# Designing a nanobody against a Thermogladius CopG family regulator

The target is a putative CopG family transcriptional regulator from Thermogladius, or possibly one domain of it: MKRRRFGISLPEELACELDRISREHGLDRSSVIATAVEKYVEGMSHYKNRHECLGVCIAVTEGEPNLRLEEFREVVVGYYHNHAKGLCLNIFVLRGDSNKVLELYYKLKKSSKKTVLVPLH

The starting binder is a nanobody (VHH): QVQLVESGGGSVQAGGSLRLSCAASGSTGMIFMKAWFRQAPGKGREGVAVIVNGPKYADAVKGRFTISQDNAKNTLYLQMNSLKPEDTAMYYCAAAKTGFVDGDLFAPELYDYWGQGTQVTVSS

Co-folded model of the target and the binder:
Amino acid sequence: MKRRRFGISLPEELACELDRISREHGLDRSSVIATAVEKYVEGMSHYKNRHECLGVCIAVTEGEPNLRLEEFREVVVGYYHNHAKGLCLNIFVLRGDSNKVLELYYKLKKSSKKTVLVPLH
Amino acid sequence: QVQLVESGGGSVQAGGSLRLSCAASGSTGMIFMKAWFRQAPGKGREGVAVIVNGPKYADAVKGRFTISQDNAKNTLYLQMNSLKPEDTAMYYCAAAKTGFVDGDLFAPELYDYWGQGTQVTVSS
């Protein structure tokens, strides 16, 4: 496999964590970074082409999510929520246009403490 | 935290038309599904029409009733045409913040928010 070299600049705390993880697992830093970039690229590649998407989005919010479900009716096929300890867990079952699914994900990500999008195909 | 208020009920001759409205207020942005139910005296509450990602209708009203909504006004509508004496009932607006499009959407247990109802009387 052809390898390409370049440098990167990281915040000091992140660089220290990278060093710690590399030492603990017996890995060089380049290998850890390559794994992280591969995961990121794979996530982006799923949505590279417009398609019909099936997935689940999970969002943790401090109250009701700051969005109107009517804007996303074409892709939200199920919604569940539960509220505990001042936080709301939201689960969206999604089916439809991948561009609209991504739009929902990024809107939730802006206003959520944590957001996970899990593509099912 | 969601309030629903129906209007537009009344008395009409068989074959006539009525349009019901349901104004929603409060935290309405995360309402997942909205419905019209009805209850005749001495009977259980039955589903009439539901809107989720599209409209669904009870068999008894298909082709005669149309559910619609105006999201800018937070208002749900039921256009009732070709009314029959059997349509006489108290009509209720209902809403839920959770659900699934392939479930039994006419189950009253799924709906957390209810209006006070509006009476529709169809005379023969």

Numbering is sequential along each chain, with no antibody scheme applied. The site on the target comprises strand residues V77 to H81, F92, V93 and R95, helical L69 and E70, and loop residues between E64 and V76. The binder's CDR1 lies against target L69, CDR2 reaches target R73, and CDR3 pairs its backbone with the target strand at V77 and Y79. All structures and outcomes here come from computation rather than measurement. Each trial modifies the template, meaning the best design so far.

Trial 1. With T28->Y + T98->I, predicted binding is much weaker. In the template, T28 of CDR1 grazes target R68, while T98 of CDR3 rests against target Y79, Y80 and H81. The variant cannot be placed reliably, so its contacts are unknown. Both replacements add bulk, and either might crowd the interface.

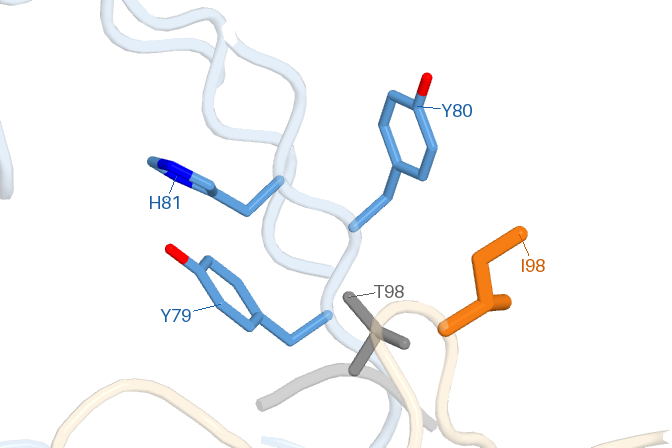
Binder T98->I is shown beside target Y79, Y80 and H81, with the old side chain gray, the new one orange and target residues blue. Here and below, any dashes link polar atoms that lie close in one sampled model; a bond that most other predictions lack is treated as absent in the text.

Trial 2. The modelled interface deteriorates sharply with G29->S + G99->E. These binder glycines make backbone-to-backbone hydrogen bonds, G29 with target L69 and G99 with target Y79, and the variant has no dependable pose. Glycine allows close approach and unusual backbone angles, which at least one of these positions may need.

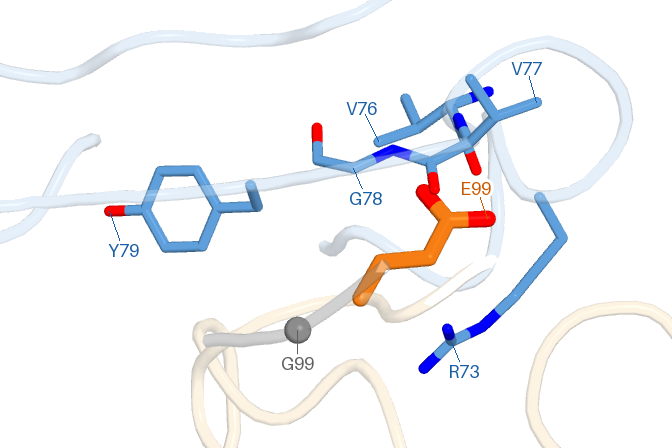
Binder G99->E is laid onto the template's pose near target R73 and V76 to Y79.

Trial 3. S27->T + T28->I + G99->S is predicted to diminish binding greatly. Binder S27 and T28 only brush target E64 and R68, respectively, and no trustworthy complex emerges after the change. Loss of G99 is shared with trial 2, suggesting that even a small side chain fits poorly there, although the CDR1 replacements could also be responsible.

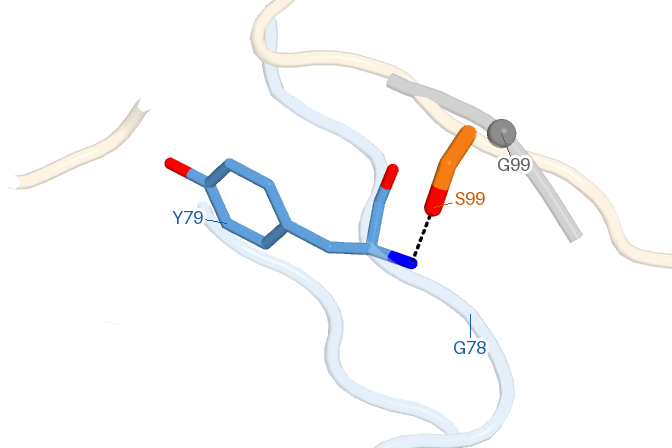
Binder G99->S appears next to target G78 and Y79.

Trial 4. Predicted binding is severely reduced by T28->Q + V52->Y. Binder V52, in CDR2, hydrogen-bonds through its backbone to target R73, whereas T28 has only its light contact with target R68. The variant's placement is uncertain. A large aromatic ring might displace the CDR2 backbone, but its effect cannot be separated from the glutamine's.

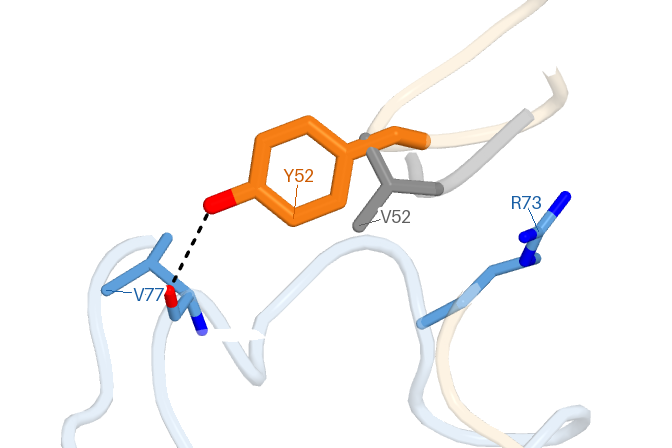
Binder V52->Y is drawn with target R73 and V77.

Trial 5. With G29->T + F32->M, the modelled interface improves. Binder T29 keeps the backbone bond to target L69 and adds packing against R68, so position 29 does not require glycine. Binder M32, flexible and hydrophobic, retains the ring's contacts with target L69, V76, G78 and Y79 and the backbone bond to R73, but loses V77. In CDR3, T98 exchanges some packing for a hydrogen bond to the backbone of target H81, and F100 shifts from target V77 to G78. Either replacement could account for the gain, and both enter the template.

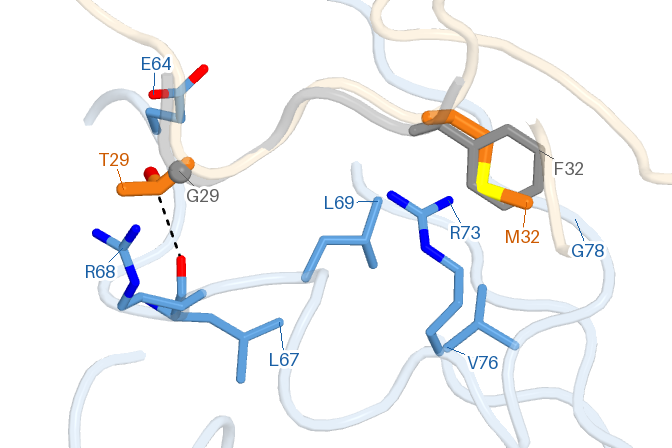
Binder G29->T + F32->M is shown among target residues including R68, L69, R73, V76 and G78.

Trial 6. M32->F + N53->Q + G103->L leaves predicted binding essentially unchanged. Binder F32 regains target V77. The longer Q53 hydrogen-bonds to the backbone of target R73 and E74, where N53 only skimmed R73, and binder position 103 has no lasting contact before or after. The additions bring no net benefit, perhaps because binder T98 loses its bond to target H81. The template stays as it is.

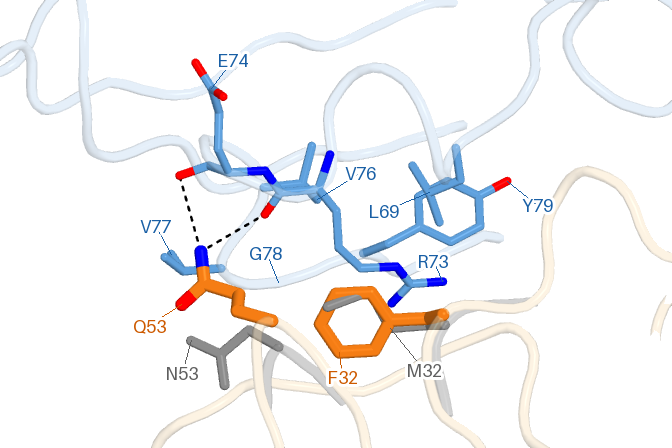
Binder M32->F + N53->Q is seen with target L69, R73, E74 and V76 to Y79.

Trial 7. T98->H + G103->R makes predicted binding far weaker. In the template, T98 touches target Y80 and bonds to the backbone of H81, while binder G103 has no steady partner. The variant yields no reliable pose. Histidine may disturb the strand contact, or arginine may alter CDR3 by putting bulk and charge in place of a flexible glycine.

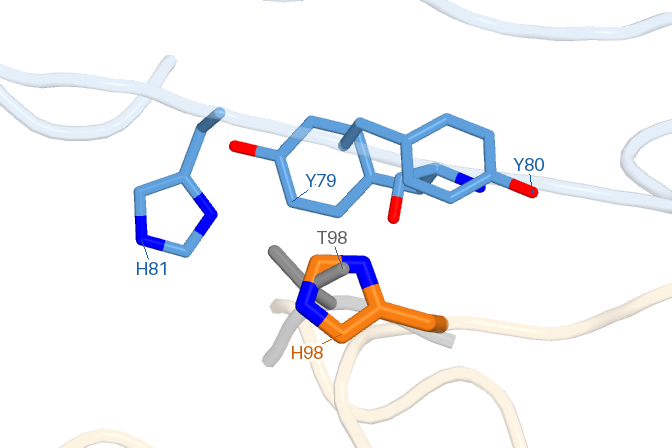
Binder T98->H is pictured by target Y79, Y80 and H81.

Trial 8. M33->L + T98->H + D102->E is predicted to boost binding, and all three are carried forward. Binder H98 gives up threonine's contacts and merely grazes target Y79, but its neighbor K97 gains a backbone hydrogen bond to target H81. Binder E102 just reaches target R95, whereas D102 has no persistent contact in the preceding template. Binder position 33 has none with either side chain. The benefit may therefore come from how the loops settle. Since H98 is tolerated here, G103->R becomes the likelier cause of the loss in trial 7.

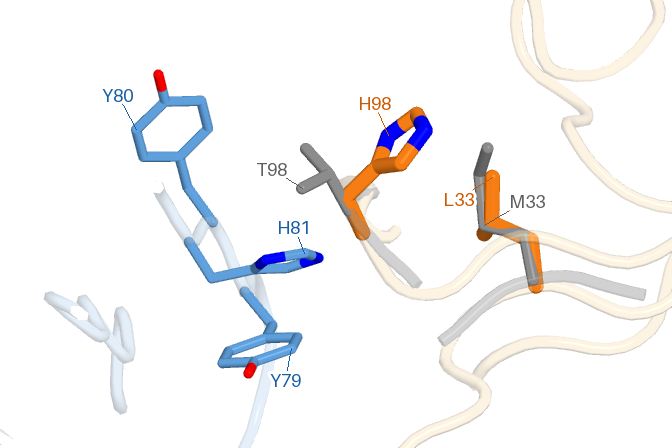
Binder T98->H + M33->L is displayed with target Y79, Y80 and H81.

Trial 9. Predicted binding is weaker with M32->I + F100->L. Binder I32 loses methionine's contact with target V76, and binder L100 touches target Y80 in place of G78 and V93. The backbone bond from binder I31 to target R73 also disappears, and new contacts from binder N53 and E102 do not compensate. These shorter, branched side chains may cover the hydrophobic surface less well.

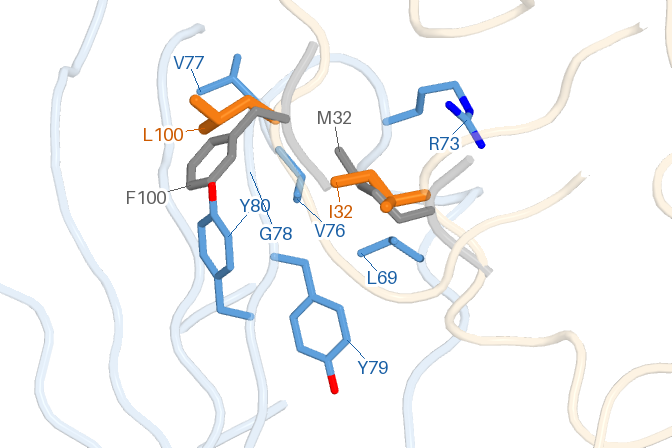
Binder M32->I + F100->L is shown against target L69, R73 and V76 to Y80.

Trial 10. After G99->Y + F100->L, the modelled interface deteriorates markedly. Binder Y99 keeps the backbone bond to target Y79, adds a hydrogen bond to R73 and lies against V76 and V77. However, binder M32 shifts from target G78 and Y79 toward E70 and R73, and binder I31 loses its bond to R73. Binder L100 abandons target G78 and V93 for a faint touch on V77. The tyrosine seems to win its contacts by displacing CDR1, though the leucine may share the blame.

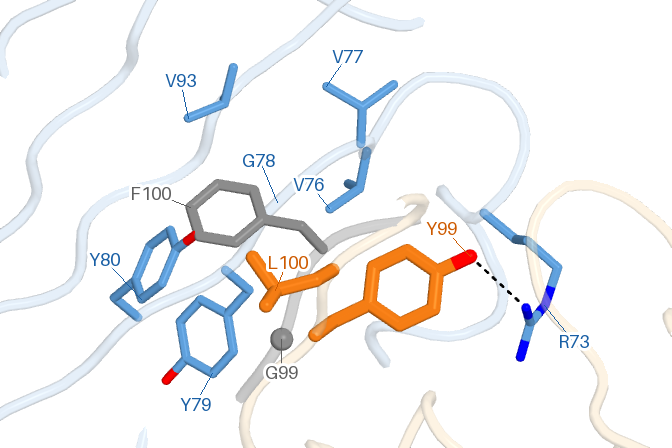
Binder G99->Y + F100->L is drawn near target R73, V76 to Y80 and V93.

Trial 11. T29->I + K34->V + N53->Y greatly reduces predicted binding. In the template, T29 contacts target R68 and L69, K34 forms a salt bridge with target E70, and N53 brushes target R73. No credible complex is obtained for the variant. Valine removes a positive charge near target R73 but cannot form the salt bridge, a plausible cost alongside the added bulk at the other two positions.

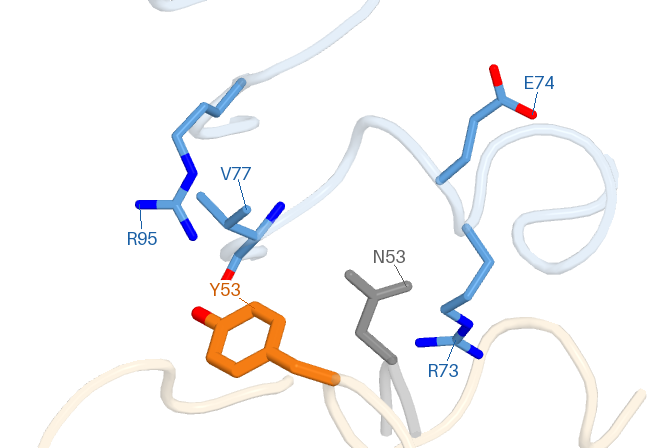
Binder N53->Y is overlaid on the template's pose beside target R73, E74, V77 and R95.

Trial 12. With S27->N + V52->D, predicted binding falls steeply. Binder S27 has only a marginal contact with target E64, and V52 bonds to target R73. Aspartate might seem a natural partner for arginine, but the existing bond uses the binder's backbone, and the variant has no settled pose. Together with trial 4, this suggests that valine helps hold CDR2 in shape, though neither trial isolates it.

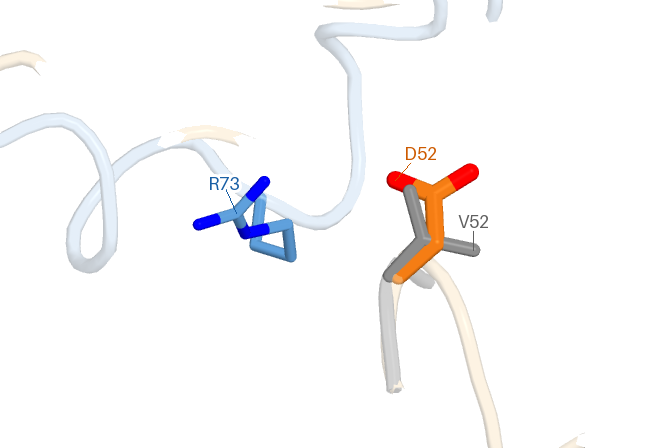
Binder V52->D is superimposed on the template's pose near target R73.

Trial 13. Predicted binding is about the same with M32->F + V101->A, so the template is retained. Binder F32 again adds target V77, and binder E102 gains a salt bridge with target R95. Binder A101 preserves both valine's backbone bond and its packing with V77. As in trial 6, phenylalanine appears to be an acceptable alternative at position 32, and position 101 seems to need little bulk.

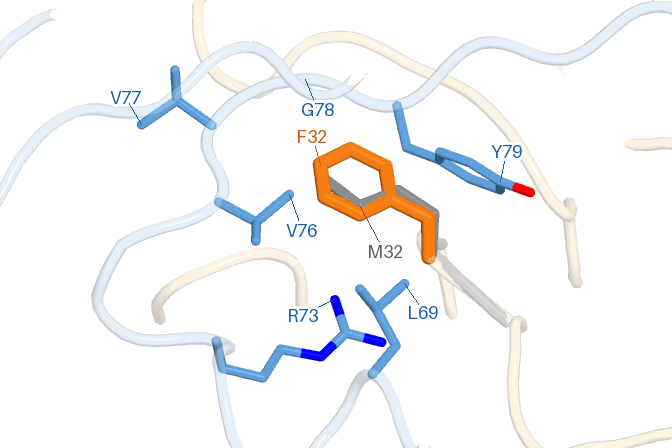
Binder M32->F appears with target L69, R73 and V76 to Y79.

Trial 14. P55->K + L110->E gives stronger predicted binding, and both join the template. Neither position 55 in CDR2 nor 110 in CDR3 has a steady target contact, before or after. Elsewhere, binder M32 gains packing against target V77, and binder N53 hydrogen-bonds to the backbone of target R73 and E74. Removing proline's constraint might let CDR2 adjust, but direct contacts do not explain this result.

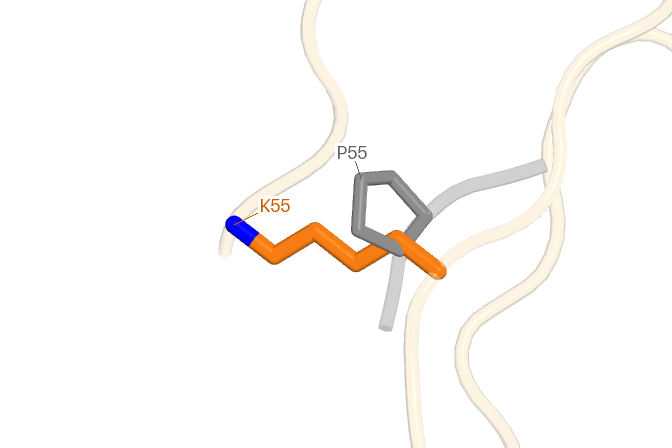
Binder P55->K is shown with no target residue close enough to draw.

Trial 15. K97->R + V101->T is predicted to diminish binding substantially. Binder R97 keeps the backbone bond to target H81 but loses lysine's packing and salt bridge with E64. Binder T101 retains valine's contacts with target V77 and adds a hydrogen bond to its backbone. Binder N53 loses its bond to target R73, while binder E102 gains a salt bridge with target R95. The lost E64 pairing is the most apparent cause, though a polar group at 101 may contribute. Preserving a charge does not guarantee preserving its contact.

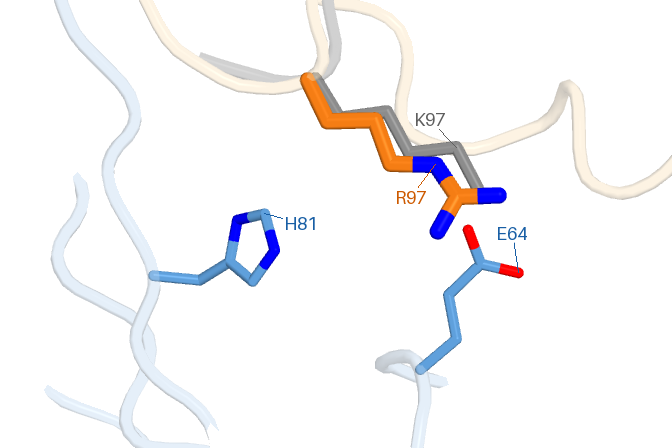
Binder K97->R is pictured with target E64 and H81.

The best design is the template from trial 14, carrying G29->T + F32->M + M33->L + P55->K + T98->H + D102->E + L110->E. Its predicted binding is far stronger than the starting nanobody's, and its interface is modelled with confidence.

Its sequence is: QVQLVESGGGSVQAGGSLRLSCAASGSTTMIMLKAWFRQAPGKGREGVAVIVNGKKYADAVKGRFTISQDNAKNTLYLQMNSLKPEDTAMYYCAAAKHGFVEGDLFAPEEYDYWGQGTQVTVSS

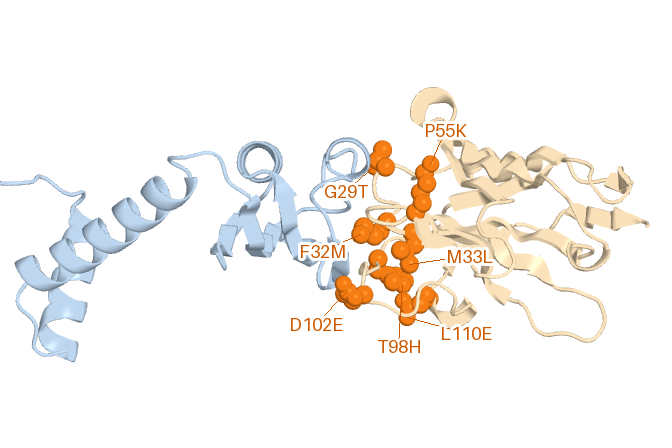
The final complex has the target in pale blue and the binder in pale orange, with side chains that differ from the start as orange spheres.

Against this target, the predictions favor a hydrophobic CDR1 beside a CDR3 that pairs with the target strand. In CDR1, T29 meets target R68 and L69, and M30, never varied, lies against target E64, P65, L67, L69, Y79 and F92. Methionine or phenylalanine at binder position 32 covers the surface around target L69, V76 and Y79. In CDR3, the favored pattern is glycine at 99, phenylalanine at 100 and a small nonpolar residue at 101, with backbone bonds to target Y79 and V77. Around this core, binder lysines 34 and 97 pair with target E70 and E64, respectively, while binder I31, V52 and N53 hydrogen-bond to target R73.

The predictions disfavor designs that add a side chain at binder position 99, put leucine at 100, tyrosine or aspartate at 52, or arginine at 103, or replace either of those lysines. Because replacements always come in groups, each preference remains an inference. Overall, keeping the backbone pairing and the two lysine salt bridges appears more valuable than adding new contacts at their expense.